Shaping a minibinder against a dehydrogenase dimerisation domain

The target is a protein containing the dimerisation domain of the glutamate/phenylalanine/leucine/valine/L-tryptophan dehydrogenases.

Target sequence: MTSNALVQDDPFIIAQQQLALVAERLKLDDGMQQLLRTPNRELTVTFPMIMDDGRTQVFTGYRVQHNVARGPAKGGIRYSPLVNLNEVRALSMWMTWKCAVVNLPFGGAKGGVCCNTKAMSRHEIERLTRRYATEIAFLIGPTSDIPAPAMYTDAQVMAWIMDTYSMHKGYSVPGVVTGKPLSVGGSLGRPEATGRGCVFTILQAAKHLGINIEGLVSGHIC

The starting binder, 65 residues long: MSKESKFIAIIILIVGLIYGMNTGKKKDVDEYIEFVRKKVEKGSLSQENFDQIAKTLLEFRKRLP

The predicted pose of the binder on its target:
């Protein structure tokens, strides 16, 4: 099953091919094409963790910053067994597109950990989150790269990231993430609450491209 | 116009073309053009940039079924 998914789709290759077709149609110069195709920074980390039953499990996590030209990079963290580097690369590019389309002063980033949160306790998810936050701490920050919730992460995960990052800094840094609970400096109505018309169009684009990027269905599009 | 304004306009156009290629439907391209036109009304996109975006998207639209 896994080998069929890898053979059929690669979300980063698909994103690159779609951009190439558009760049050709627009006659973009080579510099602009390279800027748009190329993530600025990529990090892959592996880290061991002691599970509740005493077993050691090794996890792989990623953070990709596609573009920072318009401001700090911003993008969610995904926890899923399907997370891999090329998926995170593709999603980071889409975050750049999304922020520009909704006129937010951010570049695009995306992160994730290859894991199955449905098979993990809350304590295991906290330990995973704090370990991942430690591994990416040197990349993130309120002026550089701002994580947010995504698939199978939520406000509690963001609070754990903020707390872990702040411990490494030696003082509270609420601005390192968005989507925190109100009790730890969260804010309702931050970026995700922008206009209805914008939401409709972006949801249609993300639905089509998100399906392609995830590569979960046989065939080119699904 | 500023470099940032042109950069934003290029990305808005890229998204519209990718979206239109993936859906293949004239209606979806029309809805995206209307979404972009509302940015001019809100002052977040110049009329000049919108005209260029719309021109390109409408030419692309002609080739959809």
């Amino acid at each position: 099953m896994t080998s069929n998914a890898l053979v059929q789709d690669d979300p980063f290759i698909i994103a690159q091919q779609q951009l190439a077709l558009v760049a050709e149609r627009l006659k973009l110069d080579d510099g602009m094409q390279q800027l748009l195709r190329t993530p600025n920074r990529e990090l892959t980390v592996t880290f061991p963790m002691i599970m509740d039953d005493g077993r050691t499990q090794v996890f792989t996590g990623y953070r990709v910053q596609h573009n920072v030209a318009r401001g700090p990079a911003k993008g969610g963290i995904r926890y899923s067994p399907l997370v891999n580097l090329n998926e995170v690369r593709a999603l980071s590019m889409w975050m750049t597109w999304k922020c520009a389309v909704v006129n937010l002063p951010f570049g695009g980033a995306k992160g994730g950990v290859c894991c199955n949160t449905k098979a993990m306790s809350r304590h295991e998810i906290e330990r995973l989150t704090r370990r991942y936050a430690t591994e990416i701490a040197f990349l993130i920050g309120p002026t550089s790269d701002i994580p947010a919730p995504a698939m199978y992460t939520d406000a509690q995960v963001m609070a754990w990231i903020m707390d872990t990052y702040s411990m490494h800094k030696g003082y509270s840094v609420p601005g390192v993430v968005t989507g925190k609970p109100l009790s730890v400096g969260g804010s309702l109505g931050r970026p995700e609450a922008t206009g209805r018309g914008c939401v409709f169009t972006i949801l249609q684009a993300a639905k089509h491209l998100g399906i392609n990027i995830e590569g979960l269905v046989s065939g080119h599009i699904c | 116009m500023s470099k940032e304004s042109k950069f934003i306009a290029i990305i808005i156009l890229i998204v519209g073309l990718i979206y239109g290629m993936n859906t293949g439907k004239k209606k979806d391209v029309d809805e995206y053009i209307e979404f972009v036109r509302k940015k001019v009304e809100k002052g977040s996109l110049s009329q000049e940039n919108f005209d260029q975006i719309a021109k390109t998207l409408l030419e692309f639209r002609k080739r959809l079924p």

The site is mostly helical. Target residues Leu19, Val22, Leu26, Met32, Leu36, Trp97, Ala100 and Val101 offer a nonpolar surface, accompanied by the positive charges of Arg25 and Arg70. The binder lays its first helix along this surface, with some support from its second.

All structures and binding outcomes here are computer predictions, not measurements. Each step makes one mutation in the best binder so far, called the parent, and is compared with it.

Q: Would changing binder isoleucine 8 to arginine be expected to raise or lower binding?

A: Raise it, most likely, and by a lot. Ile8, on the first helix, rests only against target Arg70. Arg8 keeps that contact, reaches Ala100 and Asn103, and hydrogen bonds to the target backbone at Ala100 and Val101. Backbone carbonyls are good partners for arginine, and these bonds seem to outweigh the cost of bringing two positive charges together. This variant becomes the parent.

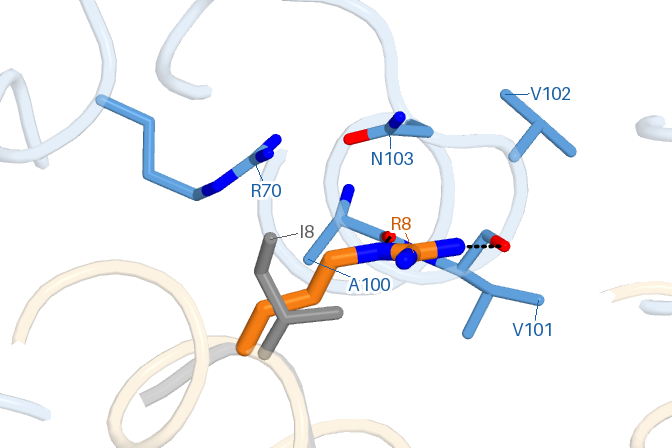
Isoleucine 8 to arginine beside target Arg70, Ala100, Val101 and Asn103, with the old side chain gray, the new one orange and target residues blue. Each close-up shows one of several predicted models, with close polar atoms joined by dashes; the text counts only contacts that most of the models share.

Q: With asparagine 22 changed to histidine, which way does predicted binding move?

A: Neither way. In the parent, Asn22 sits late in the first helix against target His208 and Leu209. Histidine only grazes Leu209, and binder Tyr19 loses its contact with His208. These contacts apparently count for little, and the parent stays.

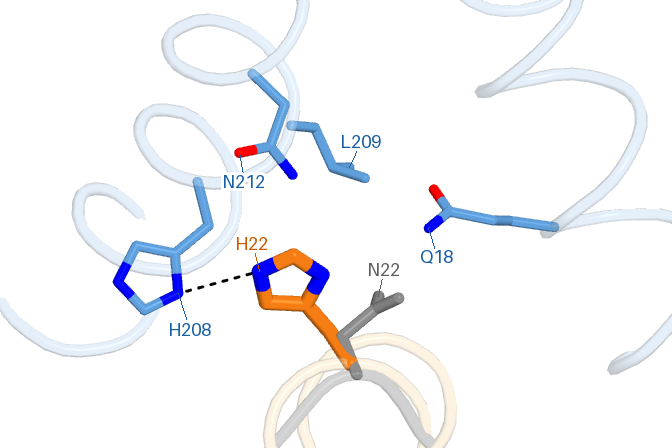
Asparagine 22 to histidine, with target Gln18, His208 and Leu209.

Q: Would asparagine 22 to glutamine strengthen the binder's grip?

A: No, predicted binding stays roughly where it was. The longer amide keeps target Leu209 but gives up His208. Elsewhere, binder Glu4 forms a salt bridge with target Arg70, yet there is no net benefit, so Asn22 remains.

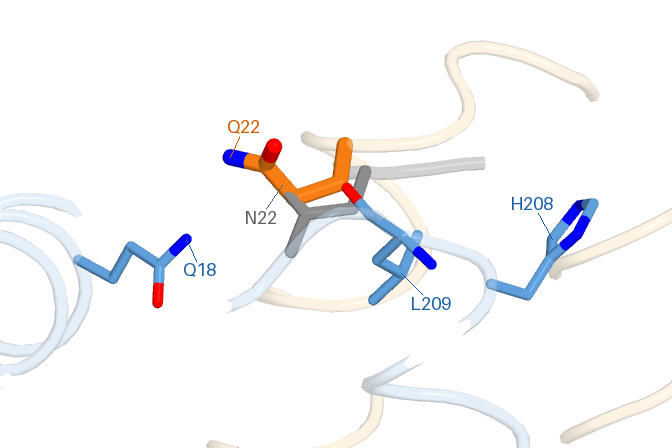
Asparagine 22 to glutamine, with target Gln18, His208 and Leu209.

Q: Say we change valine 15 to methionine. Gain, loss, or no real change?

A: A predicted loss. Val15, midway along the first helix, lies against target Trp97 and Val101. Methionine keeps both and adds Trp94, and the salt bridge from binder Glu4 appears again. The contacts do not explain the loss, though a long, flexible chain may fit less comfortably than compact valine.

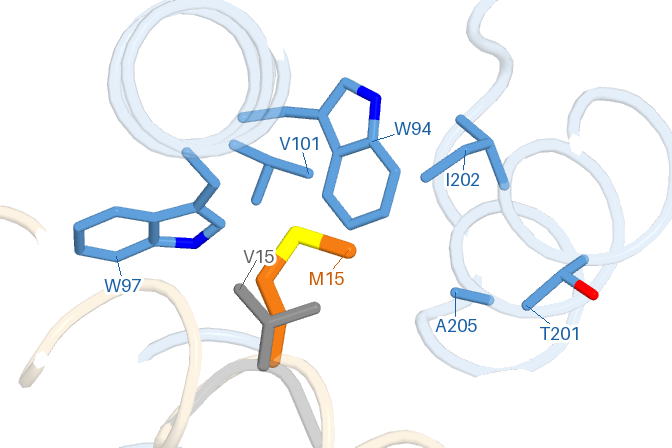
Valine 15 to methionine, with target Trp94, Trp97 and Val101.

Q: Relative to the parent, is arginine 8 to methionine predicted to raise or lower binding?

A: Lower it, most likely, and sharply. Methionine touches only target Asn103 and cannot donate arginine's hydrogen bonds to the backbone. Binder Ile12 and Lys39 also stop pressing on target Val101, and binder Met21 leaves target Leu21. Length and flexibility alone appear insufficient here.

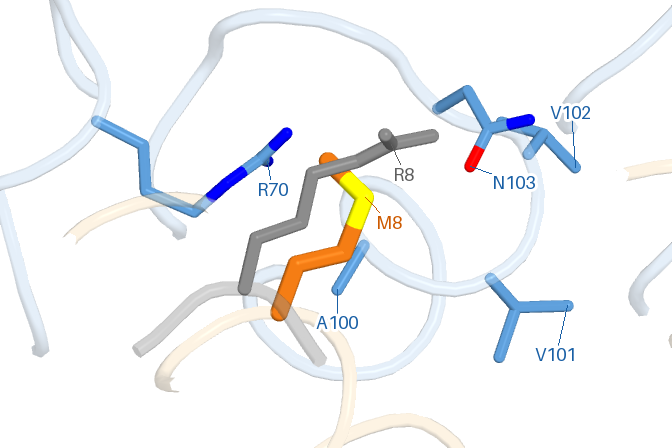
Arginine 8 to methionine, with target Arg70, Ala100, Val101 and Asn103.

Q: For arginine 8 to leucine, what is the direction of any change?

A: Steeply downward in predicted binding. Leucine still meets target Arg70 and Ala100, but the backbone hydrogen bonds vanish, along with the same contacts from binder Ile12, Met21 and Lys39. Isoleucine, methionine and leucine all fall far short, which points to arginine's polar tip as the useful part. The parent keeps Arg8.

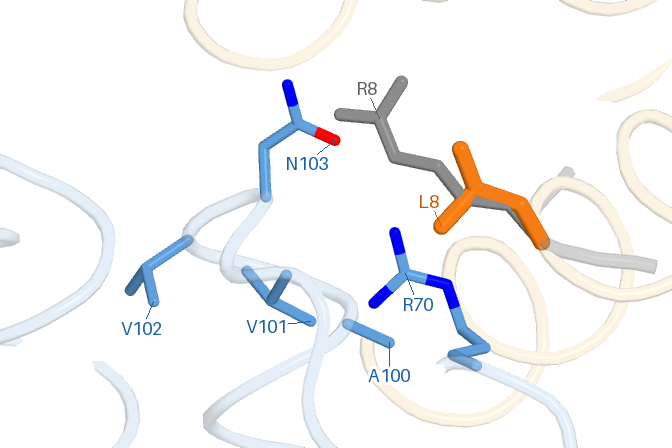
Arginine 8 to leucine, with target Arg70, Ala100, Val101 and Asn103.

Q: Would isoleucine 14 to lysine tighten the hold on the target?

A: No, the modelled hold is far weaker. Ile14, on the first helix, nestles against target Leu19 and Val22. The lysine variant cannot be placed reliably, so its contacts are unknown. A likely difficulty is the cost of taking a charge out of water and setting it among hydrocarbons.

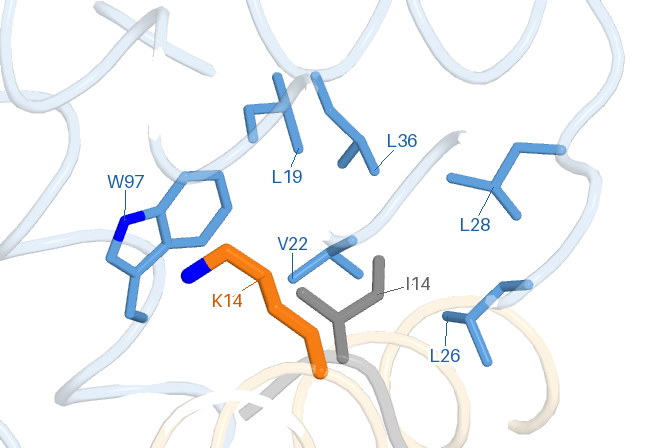
Isoleucine 14 to lysine, with target Leu19, Val22 and Trp97.

Q: Suppose we mutate isoleucine 18 to lysine. Does binding gain, lose or hold steady?

A: A large loss is predicted. Ile18, one turn beyond Ile14, leans on target Gln18 in the parent, and also meets Trp94 and Leu209 in the starting design. No dependable arrangement emerges for lysine, so we can only infer that this partly nonpolar neighbourhood suits its charge poorly.

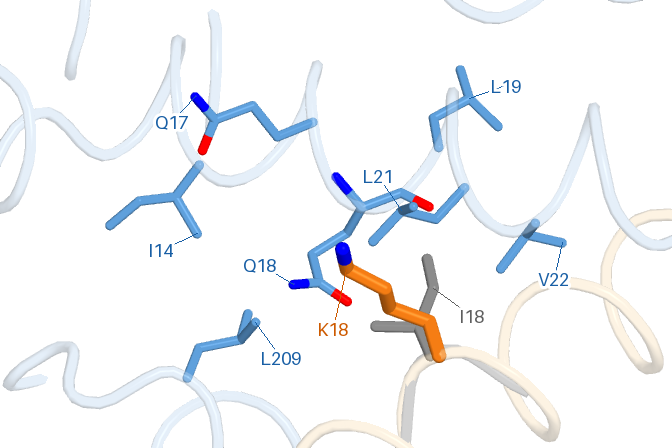
Isoleucine 18 to lysine, laid onto the parent's pose, with target Gln18, Leu19, Val22 and Leu209.

Q: Is threonine 23 to serine expected to raise or lower binding?

A: Neither; predicted binding is essentially unchanged. Thr23, late in the first helix, touches target His208. Serine, a methyl group smaller, finds no lasting partner, while binder Ile18 picks up target Trp94. The methyl seems dispensable, but removing it brings no advantage and the parent stands.

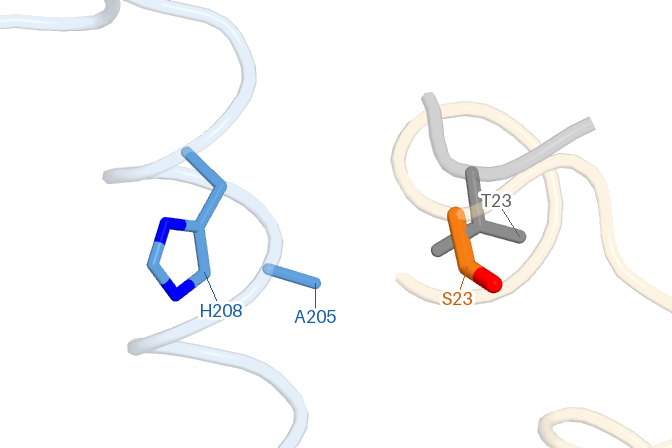
Threonine 23 to serine, with target Ala205 and His208.

Q: In which direction, if any, does phenylalanine 7 to glutamate take binding?

A: Downward: predicted binding deteriorates greatly. Early in the first helix, the Phe7 ring spans target Met32, Leu36, Ala69 and Arg70. Glutamate retains only Met32 and forms no salt bridge with Arg70. Binder Arg8 also stops resting on Arg70, and binder Tyr19 leaves target His208. A nearby opposite charge seems a poor substitute for broad nonpolar contact.

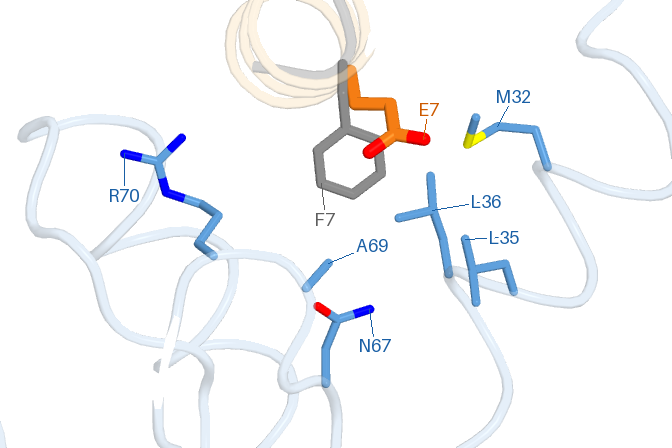
Phenylalanine 7 to glutamate, with target Met32, Leu36, Ala69 and Arg70.

Q: Does asparagine 22 to serine give a firmer grip?

A: No, the computed grip is about the same. Serine trades contact with target His208 and Leu209 for a light brush with Gln18 and Leu209, and binder Ile18 gains target Trp94. With histidine, glutamine and serine all neutral, this position looks tolerant. The parent is unchanged.

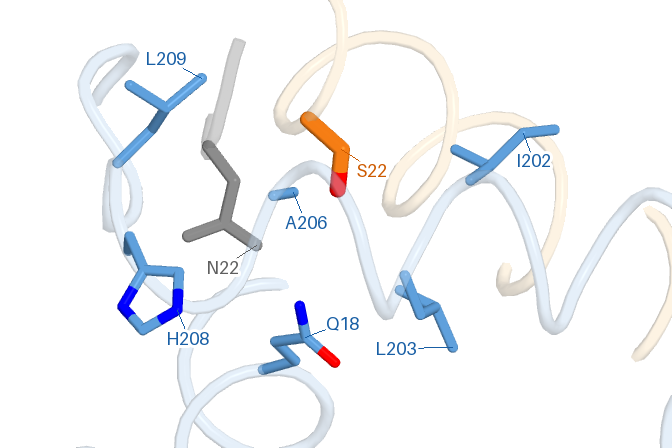
Asparagine 22 to serine, with target Gln18, His208 and Leu209.

Q: Say we take isoleucine 11 to valine. Gain, loss, or no real change?

A: No real change is predicted. Ile11, on the first helix, contacts target Leu36, Trp97 and Ala100, and valine gives up only Leu36. Binder Phe7 and Tyr19 lose target Met32 and His208, respectively. A branched nonpolar group against Trp97 and Ala100 may be enough, though the parent retains isoleucine.

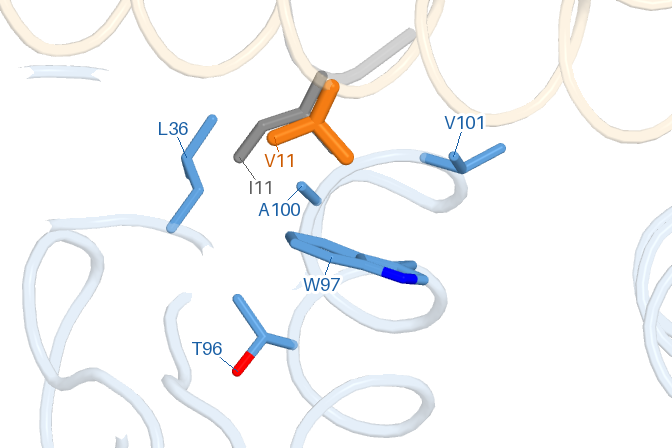
Isoleucine 11 to valine, with target Leu36, Trp97 and Ala100.

Q: Would isoleucine 14 to glutamate be expected to raise or lower binding relative to the parent?

A: Lower it severely, most likely. Glutamate still lies against target Leu19 and Val22 and even reaches Trp97, while binder Phe7 adds target Leu35. But touching need not be favorable, since these nonpolar partners do little to replace the water around a carboxylate. Both charges fare badly here, suggesting a need for hydrophobic character.

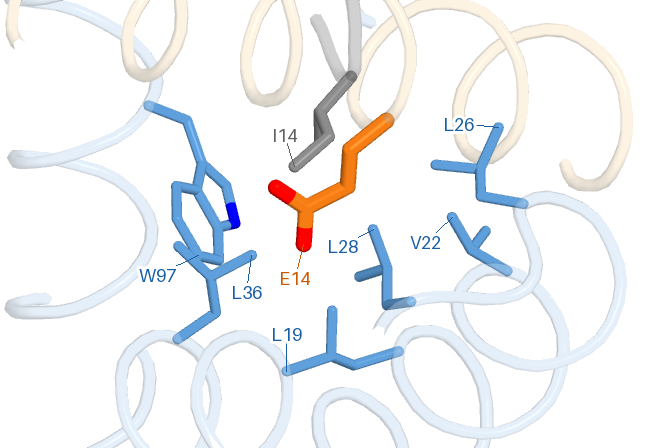
Isoleucine 14 to glutamate, with target Leu19, Val22 and Trp97.

Q: For isoleucine 12 to tryptophan, which way does binding go?

A: Far downward, in the prediction. Ile12, on the first helix, sits against target Val101, as do Phe35 and Lys39 from the binder's second helix. The variant's position on the target is too uncertain to read contacts from. The bulky ring may crowd this junction or disturb the binder's own fold.

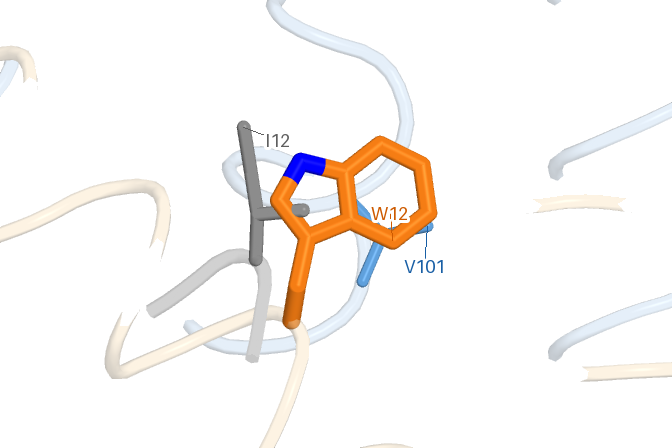
Isoleucine 12 to tryptophan, with target Val101.

Q: Would phenylalanine 7 to valine strengthen the grip?

A: No, it is expected to weaken it greatly. Where the ring covers target Met32, Leu36, Ala69 and Arg70, valine holds on to nothing consistently. Being nonpolar is apparently not enough without the ring's reach and breadth.

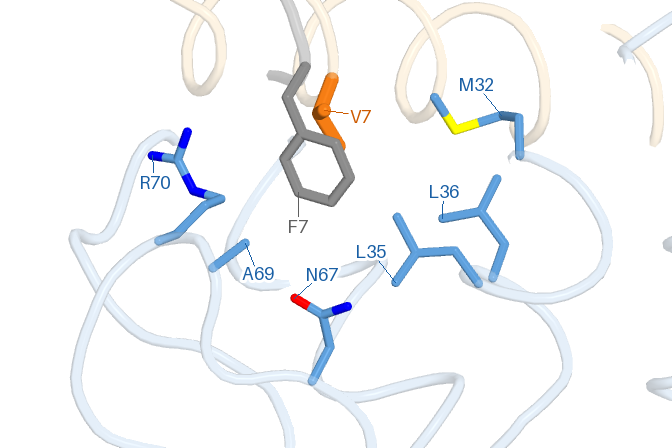
Phenylalanine 7 to valine, with target Met32, Leu36, Ala69 and Arg70.

Q: Imagine changing leucine 17 to tyrosine. Is that a gain, a loss or neither?

A: Neither, as modelled. Both side chains reach from the first helix to target Val22, Arg25 and Leu26. Binder Ile10 gains target Met32, while binder Lys39 loses its hydrogen bond and packing with target Val101, and binder Phe60 leaves Arg25. There seems to be room for a ring, but the parent keeps leucine.

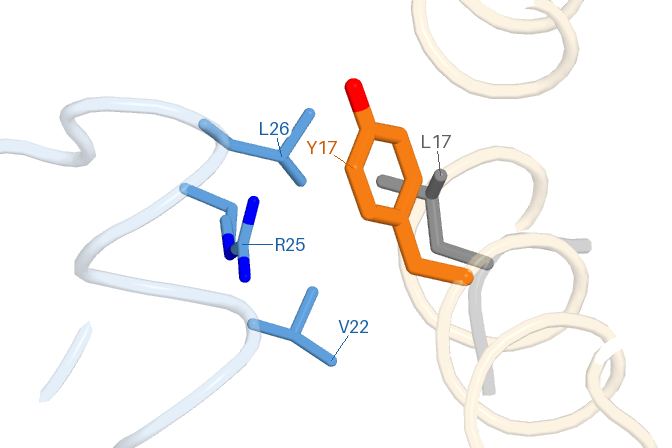
Leucine 17 to tyrosine, with target Val22, Arg25 and Leu26.

Q: Is phenylalanine 7 to aspartate predicted to raise or lower binding?

A: Lower it, most likely. Of the ring's target partners, aspartate merely skims Met32, and binder Arg8 no longer rests on target Arg70. Lost ring contact plausibly underlies all three results at this position, although the contacts do not explain why aspartate costs less than glutamate or valine.

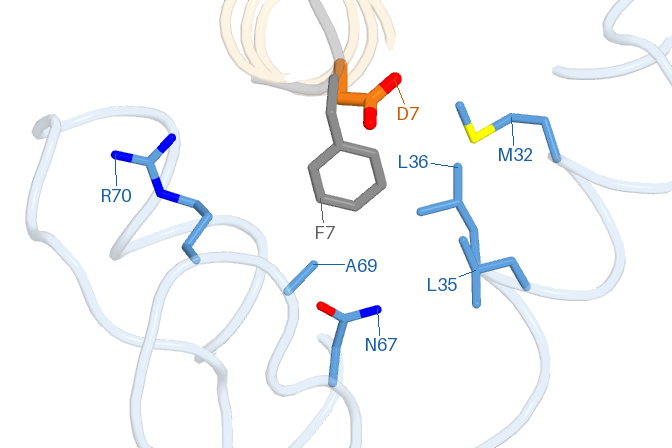
Phenylalanine 7 to aspartate, with target Met32, Leu36, Ala69 and Arg70.

Q: With arginine 63 changed to glutamate, what is the direction of any change?

A: Upward: predicted binding improves. Arg63, on the third helix, has no stable target partner in the parent, and in the starting design lies near the like charge of target Arg25. Glutamate forms a salt bridge with Arg25, the likeliest source of the gain. Meanwhile binder Glu4 pairs with target Arg70, binder Tyr19 meets target Lys207, and binder Met21 leaves target Leu21. The mutation is carried forward.

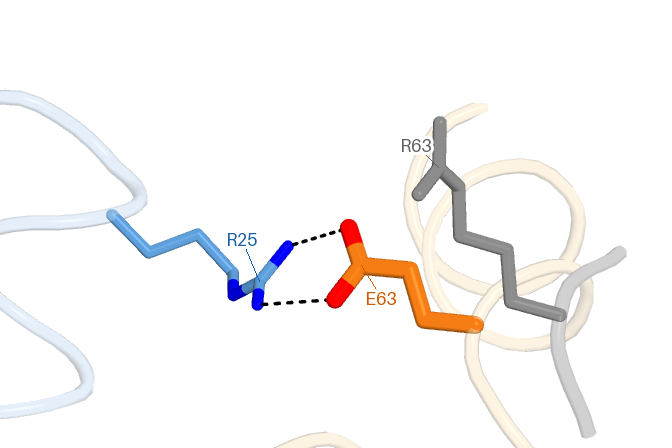
Arginine 63 to glutamate, with target Arg25.

The best design overall combines isoleucine 8 to arginine with arginine 63 to glutamate. It is predicted to bind far better than the start, and its interface is modelled with confidence.

Its sequence: MSKESKFRAIIILIVGLIYGMNTGKKKDVDEYIEFVRKKVEKGSLSQENFDQIAKTLLEFRKELP

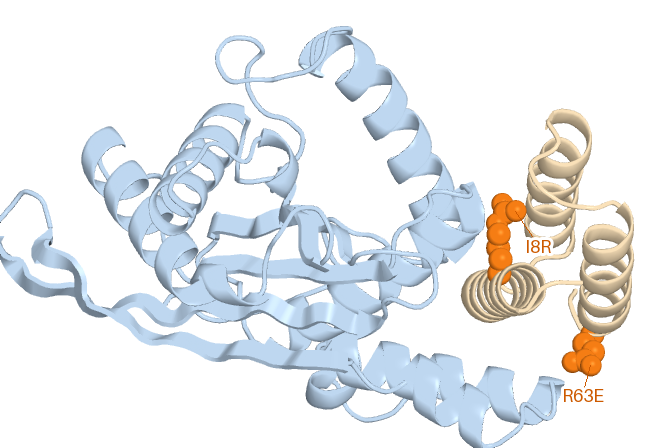
The whole final complex, with the target pale blue, the binder pale orange, and the changed side chains Arg8 and Glu63 as orange spheres.

What, then, does this target want? The predictions favor a helix with a well-fitted nonpolar face. On the binder, that means a broad ring at position 7 against target Met32 and Leu36, a hydrophobic side chain at 14 against target Leu19 and Val22, isoleucine at 12 and 18, and compact valine at 15 beside target Trp97 and Val101. They also favor two polar anchors: arginine at 8, bonding to the target backbone at Ala100 and Val101, and glutamate at 63, opposite target Arg25.

Binder positions 11 and 17 accept the similar or aromatic replacement tried at each, and 22 and 23 tolerate polar swaps. The predictions argue against either charge at 14, lysine at 18, the larger side chains tried at 12 and 15, small or acidic residues at 7, and nonpolar substitutes for Arg8.